# Editing a nanobody against an Acidimicrobiia glutaredoxin family protein

The target is a glutaredoxin family protein from an Acidimicrobiia bacterium, or possibly one domain of it: MSTVPLGIEFVTRKGCPLCDEALPTVRSVASSLGVPVNLRDVDEDPALVDLSDRVPVVLSASGQVLAEGEISSIGLWFRLAMGRLAGF

The starting binder is a nanobody (VHH): QVQLQESGGGLVQAGGSLRLSCAASGNIFRIEYMGWYRQAPGKERELVADILSNGNTGYADSVKGRFTISRDNAKNTVYLQMNSLKPEDTAVYYCAVLARLLSNPSRLYGYWGQGTQVTVSS

In silico complex, binder last:
């Protein structure tokens, strides 16, 4: 059964200082909870076009936005922790 | 241990409003996180809105501008005001809490309510 968390997606683009500053925060939070992080380039995937103005964006495995822009480590942590504790 | 009591669900016509409440009780030191999740038949449970102890809120894109989350710390209660309801908002709504308990204040514990049905008819 899915007690192992599905990974989150970090949606970014090349030449995005805000994205570059957010990535260590996202990786640190995800690592503390055993959640894999997959990087996606918003400019290389048409399915992500609606996020182009919003990067950086953290998505759940089901595609729900968990954090964007100036990403708070505490806010992201609680959302990931809730998923881990609840088993969803 | 913590118990969650949800209320406020029901049947409402599209365009209508509902207000959900969830009261937490028990051996609580501090509630760090309260939120509302929902699950429609055949779909995964999704975050609707949440609120941290510092007052910061978050909303799913599909509910922004229509739903408002708030909390009353004196009552350990979270509210979800749902306006301009649509049939796609139909789901079981679950209260979610991350809390520190008096028995071990350094650890976070997670709790889910049993859910309250919201049905929006067209």
């Amino acid at each position: 059964m899915s007690t192992v968390p599905l990974g989150i997606e970090f949606v970014t683009r090349k030449g995005c200082p805000l994205c570059d500053e957010a990535l260590p925060t996202v990786r640190s939070v995800a690592s503390s909870l055993g959640v894999p992080v997959n990087l996606r380039d918003v400019d290389e995937d048409p399915a992500l076009v609606d996020l182009s103005d919003r990067v950086p964006v953290v998505l759940s495995a089901s595609g729900q936005v968990l954090a964007e822009g100036e990403i708070s480590s505490i806010g992201l942590w609680f959302r990931l922790a809730m998923g881990r504790l609840a088993g969803f | 241990q913590v118990q969650l009591q949800e209320s406020g669900g029901g049947l409402v016509q599209a365009g209508g409003s509902l207000r959900l409440s969830c009261a937490a009780s028990g051996n609580i030191f501090r509630i760090e996180y309260m939120g509302w999740y929902r699950q429609a038949p055949g779909k995964e449970r999704e975050l609707v809105a949440d609120i941290l102890s510092n007052g910061n809120t978050g909303y799913a894109d599909s509910v922004k501008g229509r739903f408002t989350i708030s909390r009353d710390n004196a009552k350990n209660t979270v509210y979800l005001q749902m306006n301009s309801l649509k049939p796609e908002d139909t789901a079981v709504y679950y209260c979610a809490v991350l809390a520190r308990l008096l028995s071990n204040p350094s650890r976070l514990y997670g709790y889910w309510g049993q859910g309250t049905q919201v049905t929006v008819s067209s």

The site centres on a helical stretch of the target, where Trp77, Phe78, Ala81 and Met82 form a hydrophobic surface beside the charged Arg79. It continues into the tail, from Leu85 to Phe88, and takes in Arg54, Gln64 and Glu68. The binder meets it with both CDR and framework residues. Numbering runs sequentially along each chain and follows no antibody scheme.

All structures and outcomes here come from computation, and none has been measured. Each step edits the best design so far, which I call the parent.

## Step 1: leucine 98 to isoleucine

In this variant, the binder's predicted hold on the target is stronger. Position 98 is in CDR3, and both side chains rest against the target's Phe78 and Met82. Isoleucine keeps the hydrophobic character while moving the branch closer to the backbone, which may fit a little differently. The contacts don't explain the gain, especially as the binder's Leu108 loses touch with Phe78. Ile98 is carried forward.

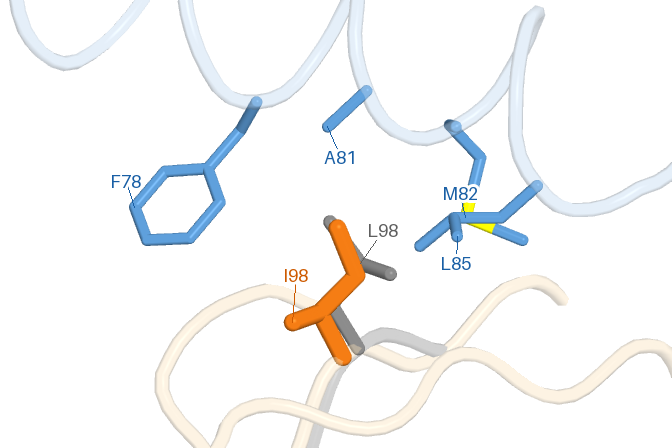
Leucine 98 to isoleucine near the target's Phe78 and Met82, with the old side chain in gray, the new one in orange and target residues in blue. In every panel, a dashed line is a polar contact in that particular model; the description keeps to bonds found in a majority of the models.

## Step 2: tyrosine 33 to lysine and valine 97 to tyrosine

This pair is a large predicted regression from the parent. The binder's Tyr33, in CDR1, lies against the target's Phe78 and Met82, while Val97 in CDR3 only grazes Met82. With both changed, no reliable binding arrangement emerges. Lysine puts a charge on a greasy surface, and a tyrosine at 97 may crowd its neighbours, but I can't separate the two effects. Neither edit is kept.

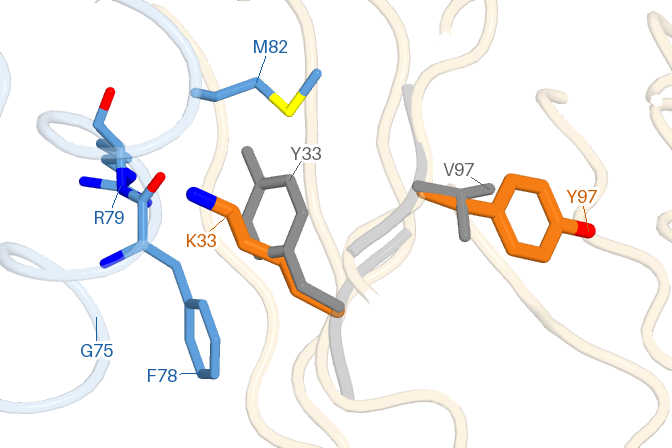
Tyrosine 33 to lysine and valine 97 to tyrosine, laid onto the parent's pose near the target's Phe78, Arg79 and Met82.

## Step 3: aspartate 50 to tyrosine and glycine 58 to glutamine

The computed verdict is a badly impaired binder. Both positions are in CDR2, where Asp50 forms a salt bridge with the target's Arg79 and Gly58 brushes the same arginine. The variant has no convincing placement on the target. Losing the countercharge is a plausible cause, though both edits also add bulk near Arg79. The parent stays.

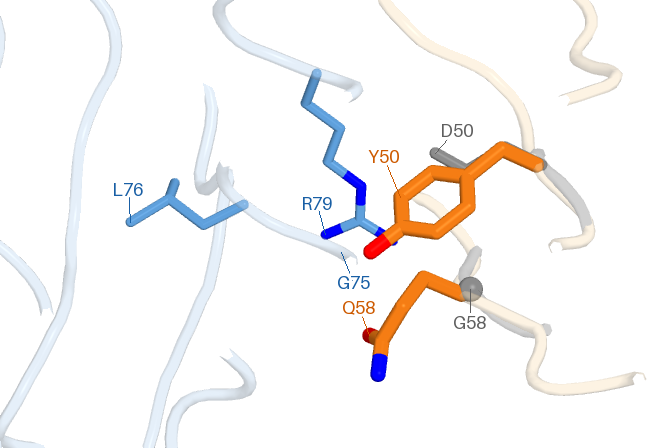
Aspartate 50 to tyrosine and glycine 58 to glutamine, laid onto the parent's pose near the target's Arg79.

## Step 4: glycine 110 to leucine

With this edit, affinity is expected to decrease. Gly110 in CDR3 makes only glancing contact with the target's Leu85. Leucine leans on both Leu85 and Met82, which looks attractive, but the binder's Ala96 loses its own contact with Met82. The new side chain may be disturbing the existing packing, or the loop may need glycine's backbone freedom. The edit is dropped.

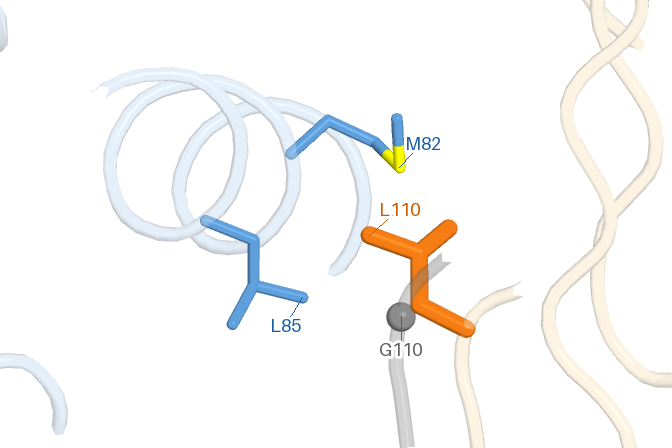
Glycine 110 to leucine beside the target's Met82 and Leu85.

## Step 5: glutamate 32 to tryptophan

Modelled binding shows a loss relative to the parent. Glu32 in CDR1 sits against the target's Phe78, and tryptophan does the same without reaching anything new. An aromatic ring might seem the better neighbour for a phenylalanine, and the contacts give no clear reason why it fares worse. Glu32 stays.

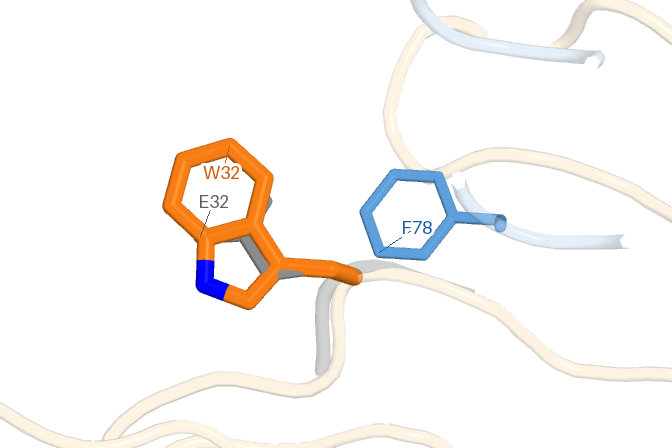
Glutamate 32 to tryptophan beside the target's Phe78.

## Step 6: isoleucine 98 to phenylalanine

On this prediction, the edit makes binding stronger. Where isoleucine reaches only the target's Phe78 and Met82, phenylalanine also covers Trp77, Ala81 and Leu85. The binder's Leu108 regains its contact with Phe78 as well. The likely explanation is that a broad, flat ring buries hydrophobic surface that the shorter side chain leaves uncovered. This variant becomes the parent.

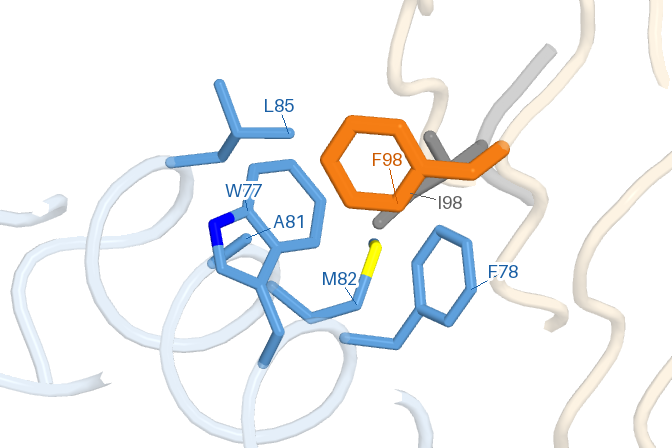
Isoleucine 98 to phenylalanine among the target's Trp77, Phe78, Ala81, Met82 and Leu85.

## Step 7: phenylalanine 98 to tyrosine and tyrosine 111 to tryptophan

With these two CDR3 edits, the computed grip on the target is stronger. Tyr98 keeps the ring against the target's Trp77, Phe78, Ala81 and Met82, but gives up Leu85. Trp111, like the tyrosine it replaces, only skims Met82 and Leu85.

The new contacts are elsewhere. The binder's Arg45 gains a hydrogen bond to the backbone of the target's Gly87, Leu52 reaches Ile74, and Trp112 trades Ala86 for Leu85. This suggests the binder settles a little differently on the site, though neither edit can take the credit alone. Both are carried forward.

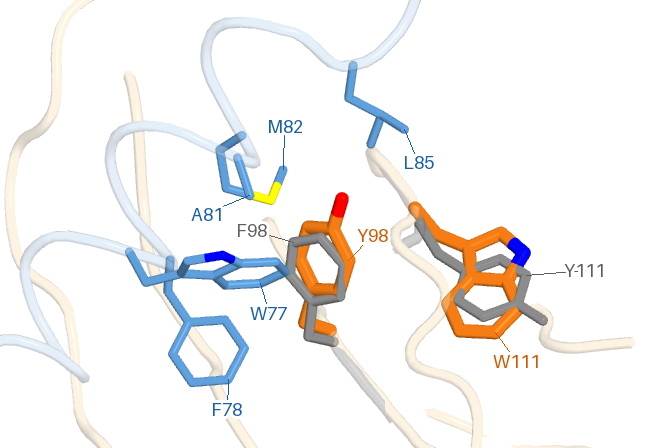
Phenylalanine 98 to tyrosine and tyrosine 111 to tryptophan, with the target's Trp77, Phe78, Ala81, Met82 and Leu85.

## Step 8: aspartate 50 to asparagine

This edit is a steep predicted regression. Asparagine is nearly the same size and shape as aspartate, but it is neutral and cannot form the salt bridge with the target's Arg79. The variant no longer docks in any dependable way. Since so little else changes, this is good evidence that the charge itself matters. Asp50 stays.

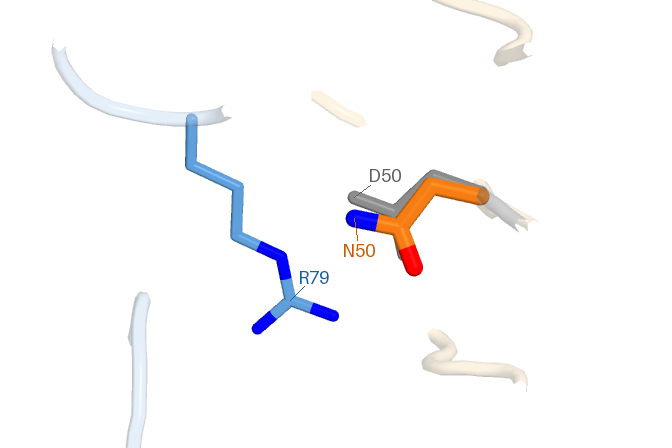
Aspartate 50 to asparagine, laid onto the parent's pose beside the target's Arg79.

## Step 9: tyrosine 33 to threonine

The modelled verdict is a severely impaired binder. Threonine has no ring to lay on the target's Phe78 and Met82, and the binder adopts a different pose, in which Thr33 hydrogen bonds to the target's Asn38 and the backbone of Val37. Those bonds lie outside the original site, so they are better read as a sign that the old arrangement has failed than as a gain. The edit is discarded.

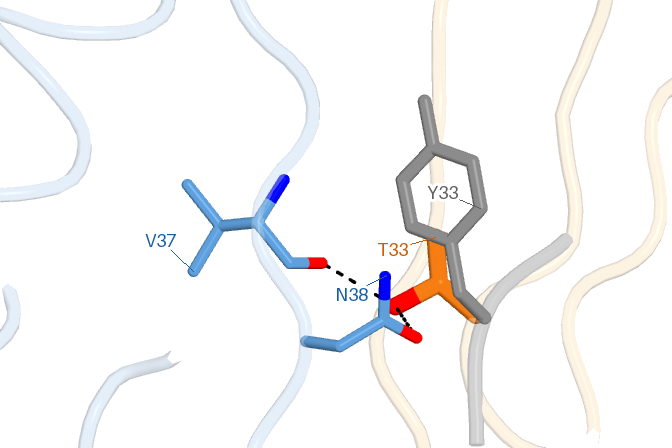
Tyrosine 33 to threonine near the target's Val37 and Asn38, with the old binder laid onto the new pose.

## Step 10: aspartate 50 to glycine

Here affinity is predicted to fall sharply. Removing the side chain removes the salt bridge to the target's Arg79, and the binder shifts to another pose, with Gly50 just brushing Trp77. Glycine adds no bulk, so side-chain crowding cannot be the cause. Together with the asparagine result, this suggests the salt bridge helps set the binder's orientation. The parent is unchanged.

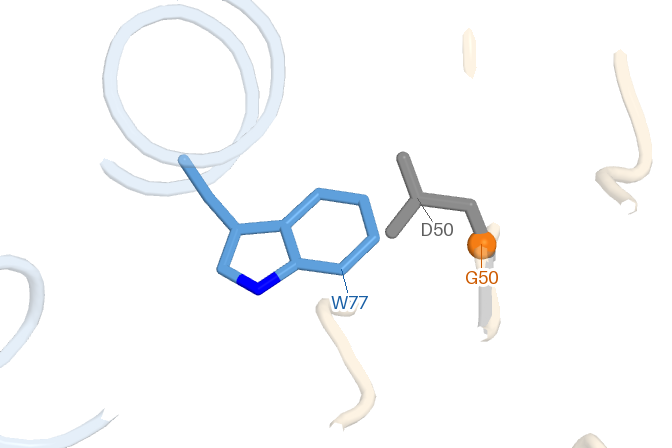
Aspartate 50 to glycine near the target's Trp77, with the old binder laid onto the new pose.

## Step 11: tyrosine 98 to methionine and tryptophan 111 to tyrosine

Computed binding comes out as a loss against the parent. Met98 touches the same target residues as Tyr98, while the restored Tyr111 grazes Met82 but not Leu85. Elsewhere the binder's Tyr37 loses Met82, Leu52 loses Ile74, and Arg45 loses its hydrogen bond to Gly87, although Trp112 recovers Ala86. A flexible methionine may brace the interface less well than a ring, but the change at 111 could equally contribute. Neither edit is kept.

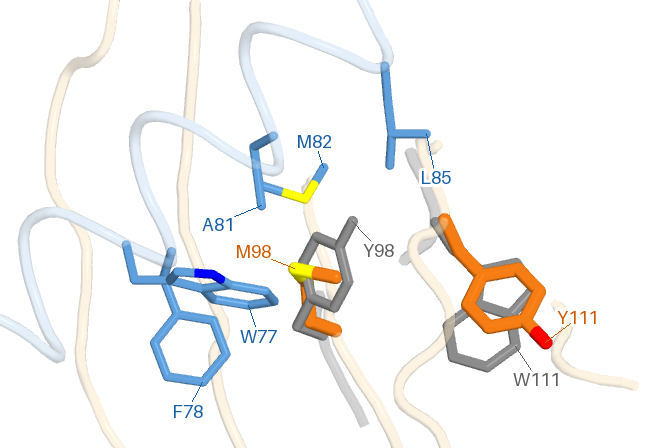
Tyrosine 98 to methionine and tryptophan 111 to tyrosine, with the target's Trp77, Phe78, Ala81, Met82 and Leu85.

## Step 12: glycine 110 to tyrosine

This edit is predicted to make binding much weaker. Tyr110 presses on the target's Leu85, which glycine hardly reaches, and the contacts with the tail rearrange. The binder's Arg45 and Trp112 pick up Ala86, but Arg45 loses both Gly87 and Phe88, and Leu52 loses Ile74. As with leucine here, extra local contact seems to come at the expense of the surrounding fit. Gly110 stays.

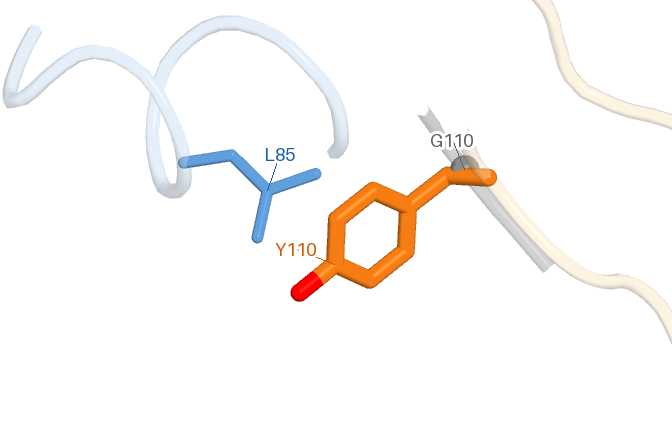
Glycine 110 to tyrosine beside the target's Leu85.

## Step 13: tyrosine 98 to arginine and glycine 110 to serine

In this variant, the modelled hold on the target is far weaker. Arg98 still lies along the target's Trp77, Phe78 and Met82 but loses Ala81, and Ser110 now meets Met82. The binder's Arg45 loses its bond to Gly87, and Trp112 slips from Leu85 to Ala86. An unpaired charge on a hydrophobic patch is a likely cost. However, the other replacements of Gly110 also fare poorly, so the blame can't be assigned. Both edits are dropped.

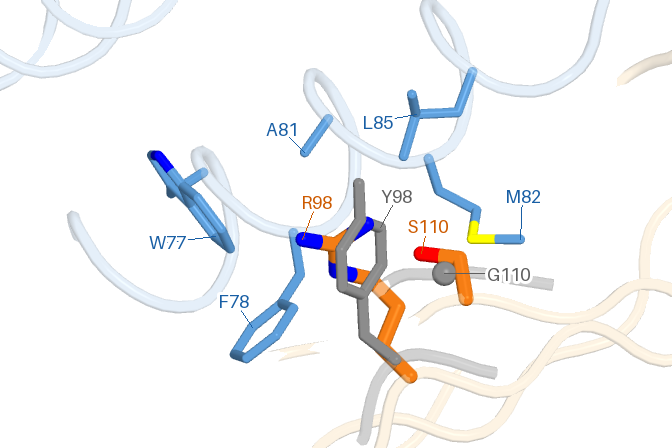
Tyrosine 98 to arginine and glycine 110 to serine, with the target's Trp77, Phe78, Ala81, Met82 and Leu85.

## Step 14: tyrosine 33 to glutamine and aspartate 50 to tyrosine

The prediction is a major regression from the parent. The pair removes both the ring against the target's Phe78 and Met82 and the salt bridge to Arg79, and no credible complex is found. Single edits at either position already do great harm, so this says little about glutamine or tyrosine in particular. The parent stands.

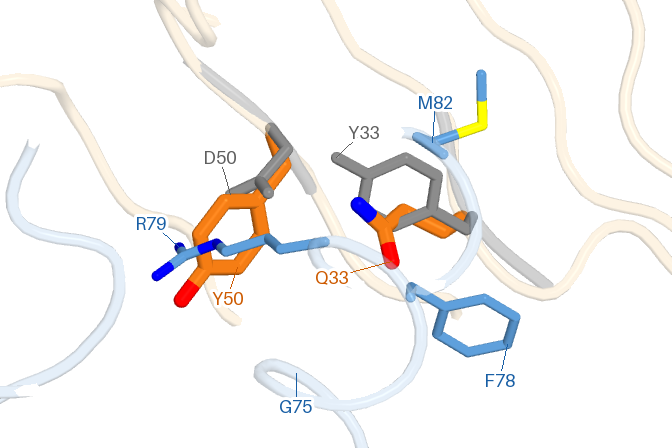
Tyrosine 33 to glutamine and aspartate 50 to tyrosine, laid onto the parent's pose near the target's Phe78, Arg79 and Met82.

## Step 15: tyrosine 33 to phenylalanine

The computed verdict is a greatly impaired binder. Only a hydroxyl is removed, and the ring still rests on the target's Phe78 and Met82. Further away, the binder's Arg45 loses Gly87 and Leu52 loses Ile74, while Trp112 gains Ala86. The hydroxyl appears to matter, but it has no evident hydrogen bond to the target, and the contacts don't account for so large a drop. Tyr33 stays.

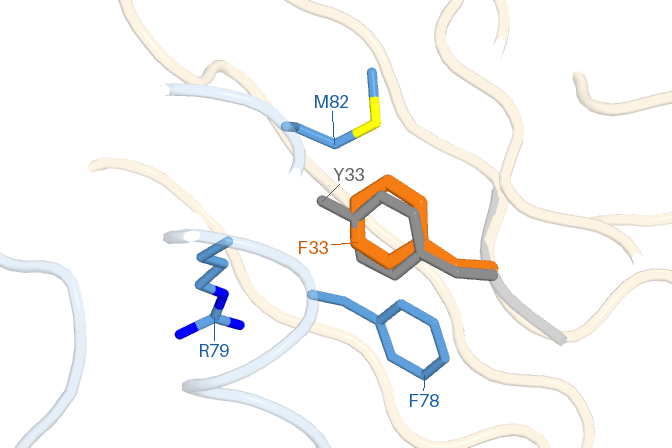
Tyrosine 33 to phenylalanine beside the target's Phe78, Arg79 and Met82.

## Step 16: tyrosine 98 to leucine

With the starting residue restored, affinity is expected to decrease steeply. Leu98 touches the target's Phe78, Ala81, Met82 and Leu85 but misses Trp77. The binder's Arg45 loses Gly87 and Trp112 moves from Leu85 to Ala86. New contacts, including a hydrogen bond from the binder's Glu44 to the target's Ser62, evidently don't compensate. This single edit supports the idea that the larger ring suits position 98, and Tyr98 is retained.

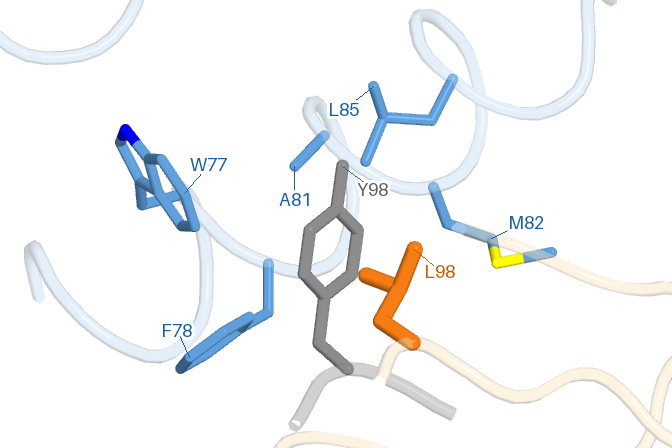
Tyrosine 98 to leucine among the target's Trp77, Phe78, Ala81, Met82 and Leu85.

## The resulting design

The best design overall comes from step 7: QVQLQESGGGLVQAGGSLRLSCAASGNIFRIEYMGWYRQAPGKERELVADILSNGNTGYADSVKGRFTISRDNAKNTVYLQMNSLKPEDTAVYYCAVYARLLSNPSRLYGWWGQGTQVTVSS

It differs from the start by leucine 98 to tyrosine and tyrosine 111 to tryptophan. Its predicted binding is far better than the starting nanobody's, and its interface is modelled with confidence.

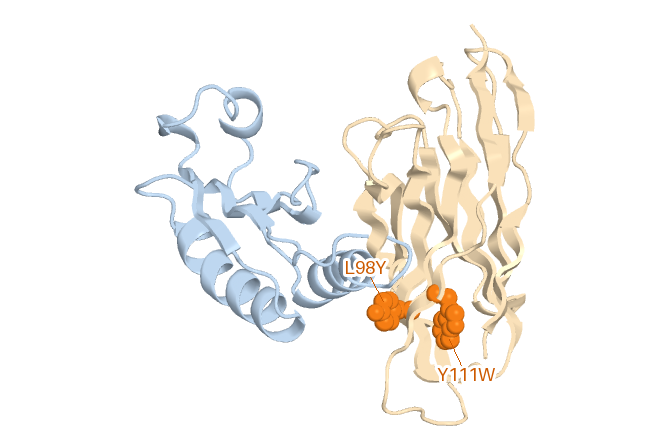
The whole final complex, with the target in pale blue, the binder in pale orange and the side chains that differ from the start as orange spheres.

## What this target wants from a binder

The predictions favor broad hydrophobic cover over the target's Trp77, Phe78, Ala81 and Met82, with a negative charge facing Arg79. On this nanobody, that means an aromatic ring at 98, tyrosine specifically at 33, and aspartate at 50. Tryptophan at 111 belongs to the best combination, though its own contribution is never isolated.

The binder's framework supplies much of the rest. Tyr37, Arg45 and Trp112 hold the target's Met82 and tail, while Asp61 and Lys64 form salt bridges with Arg54 and Glu68. None of these is edited, so their importance is inferred from contacts alone.

The predictions argue against removing the charge at 50, replacing Tyr33 even with phenylalanine, returning to leucine at 98, putting tryptophan at 32, or filling the space at Gly110. A side chain that gains contacts can still lower predicted affinity, so check what its neighbours give up.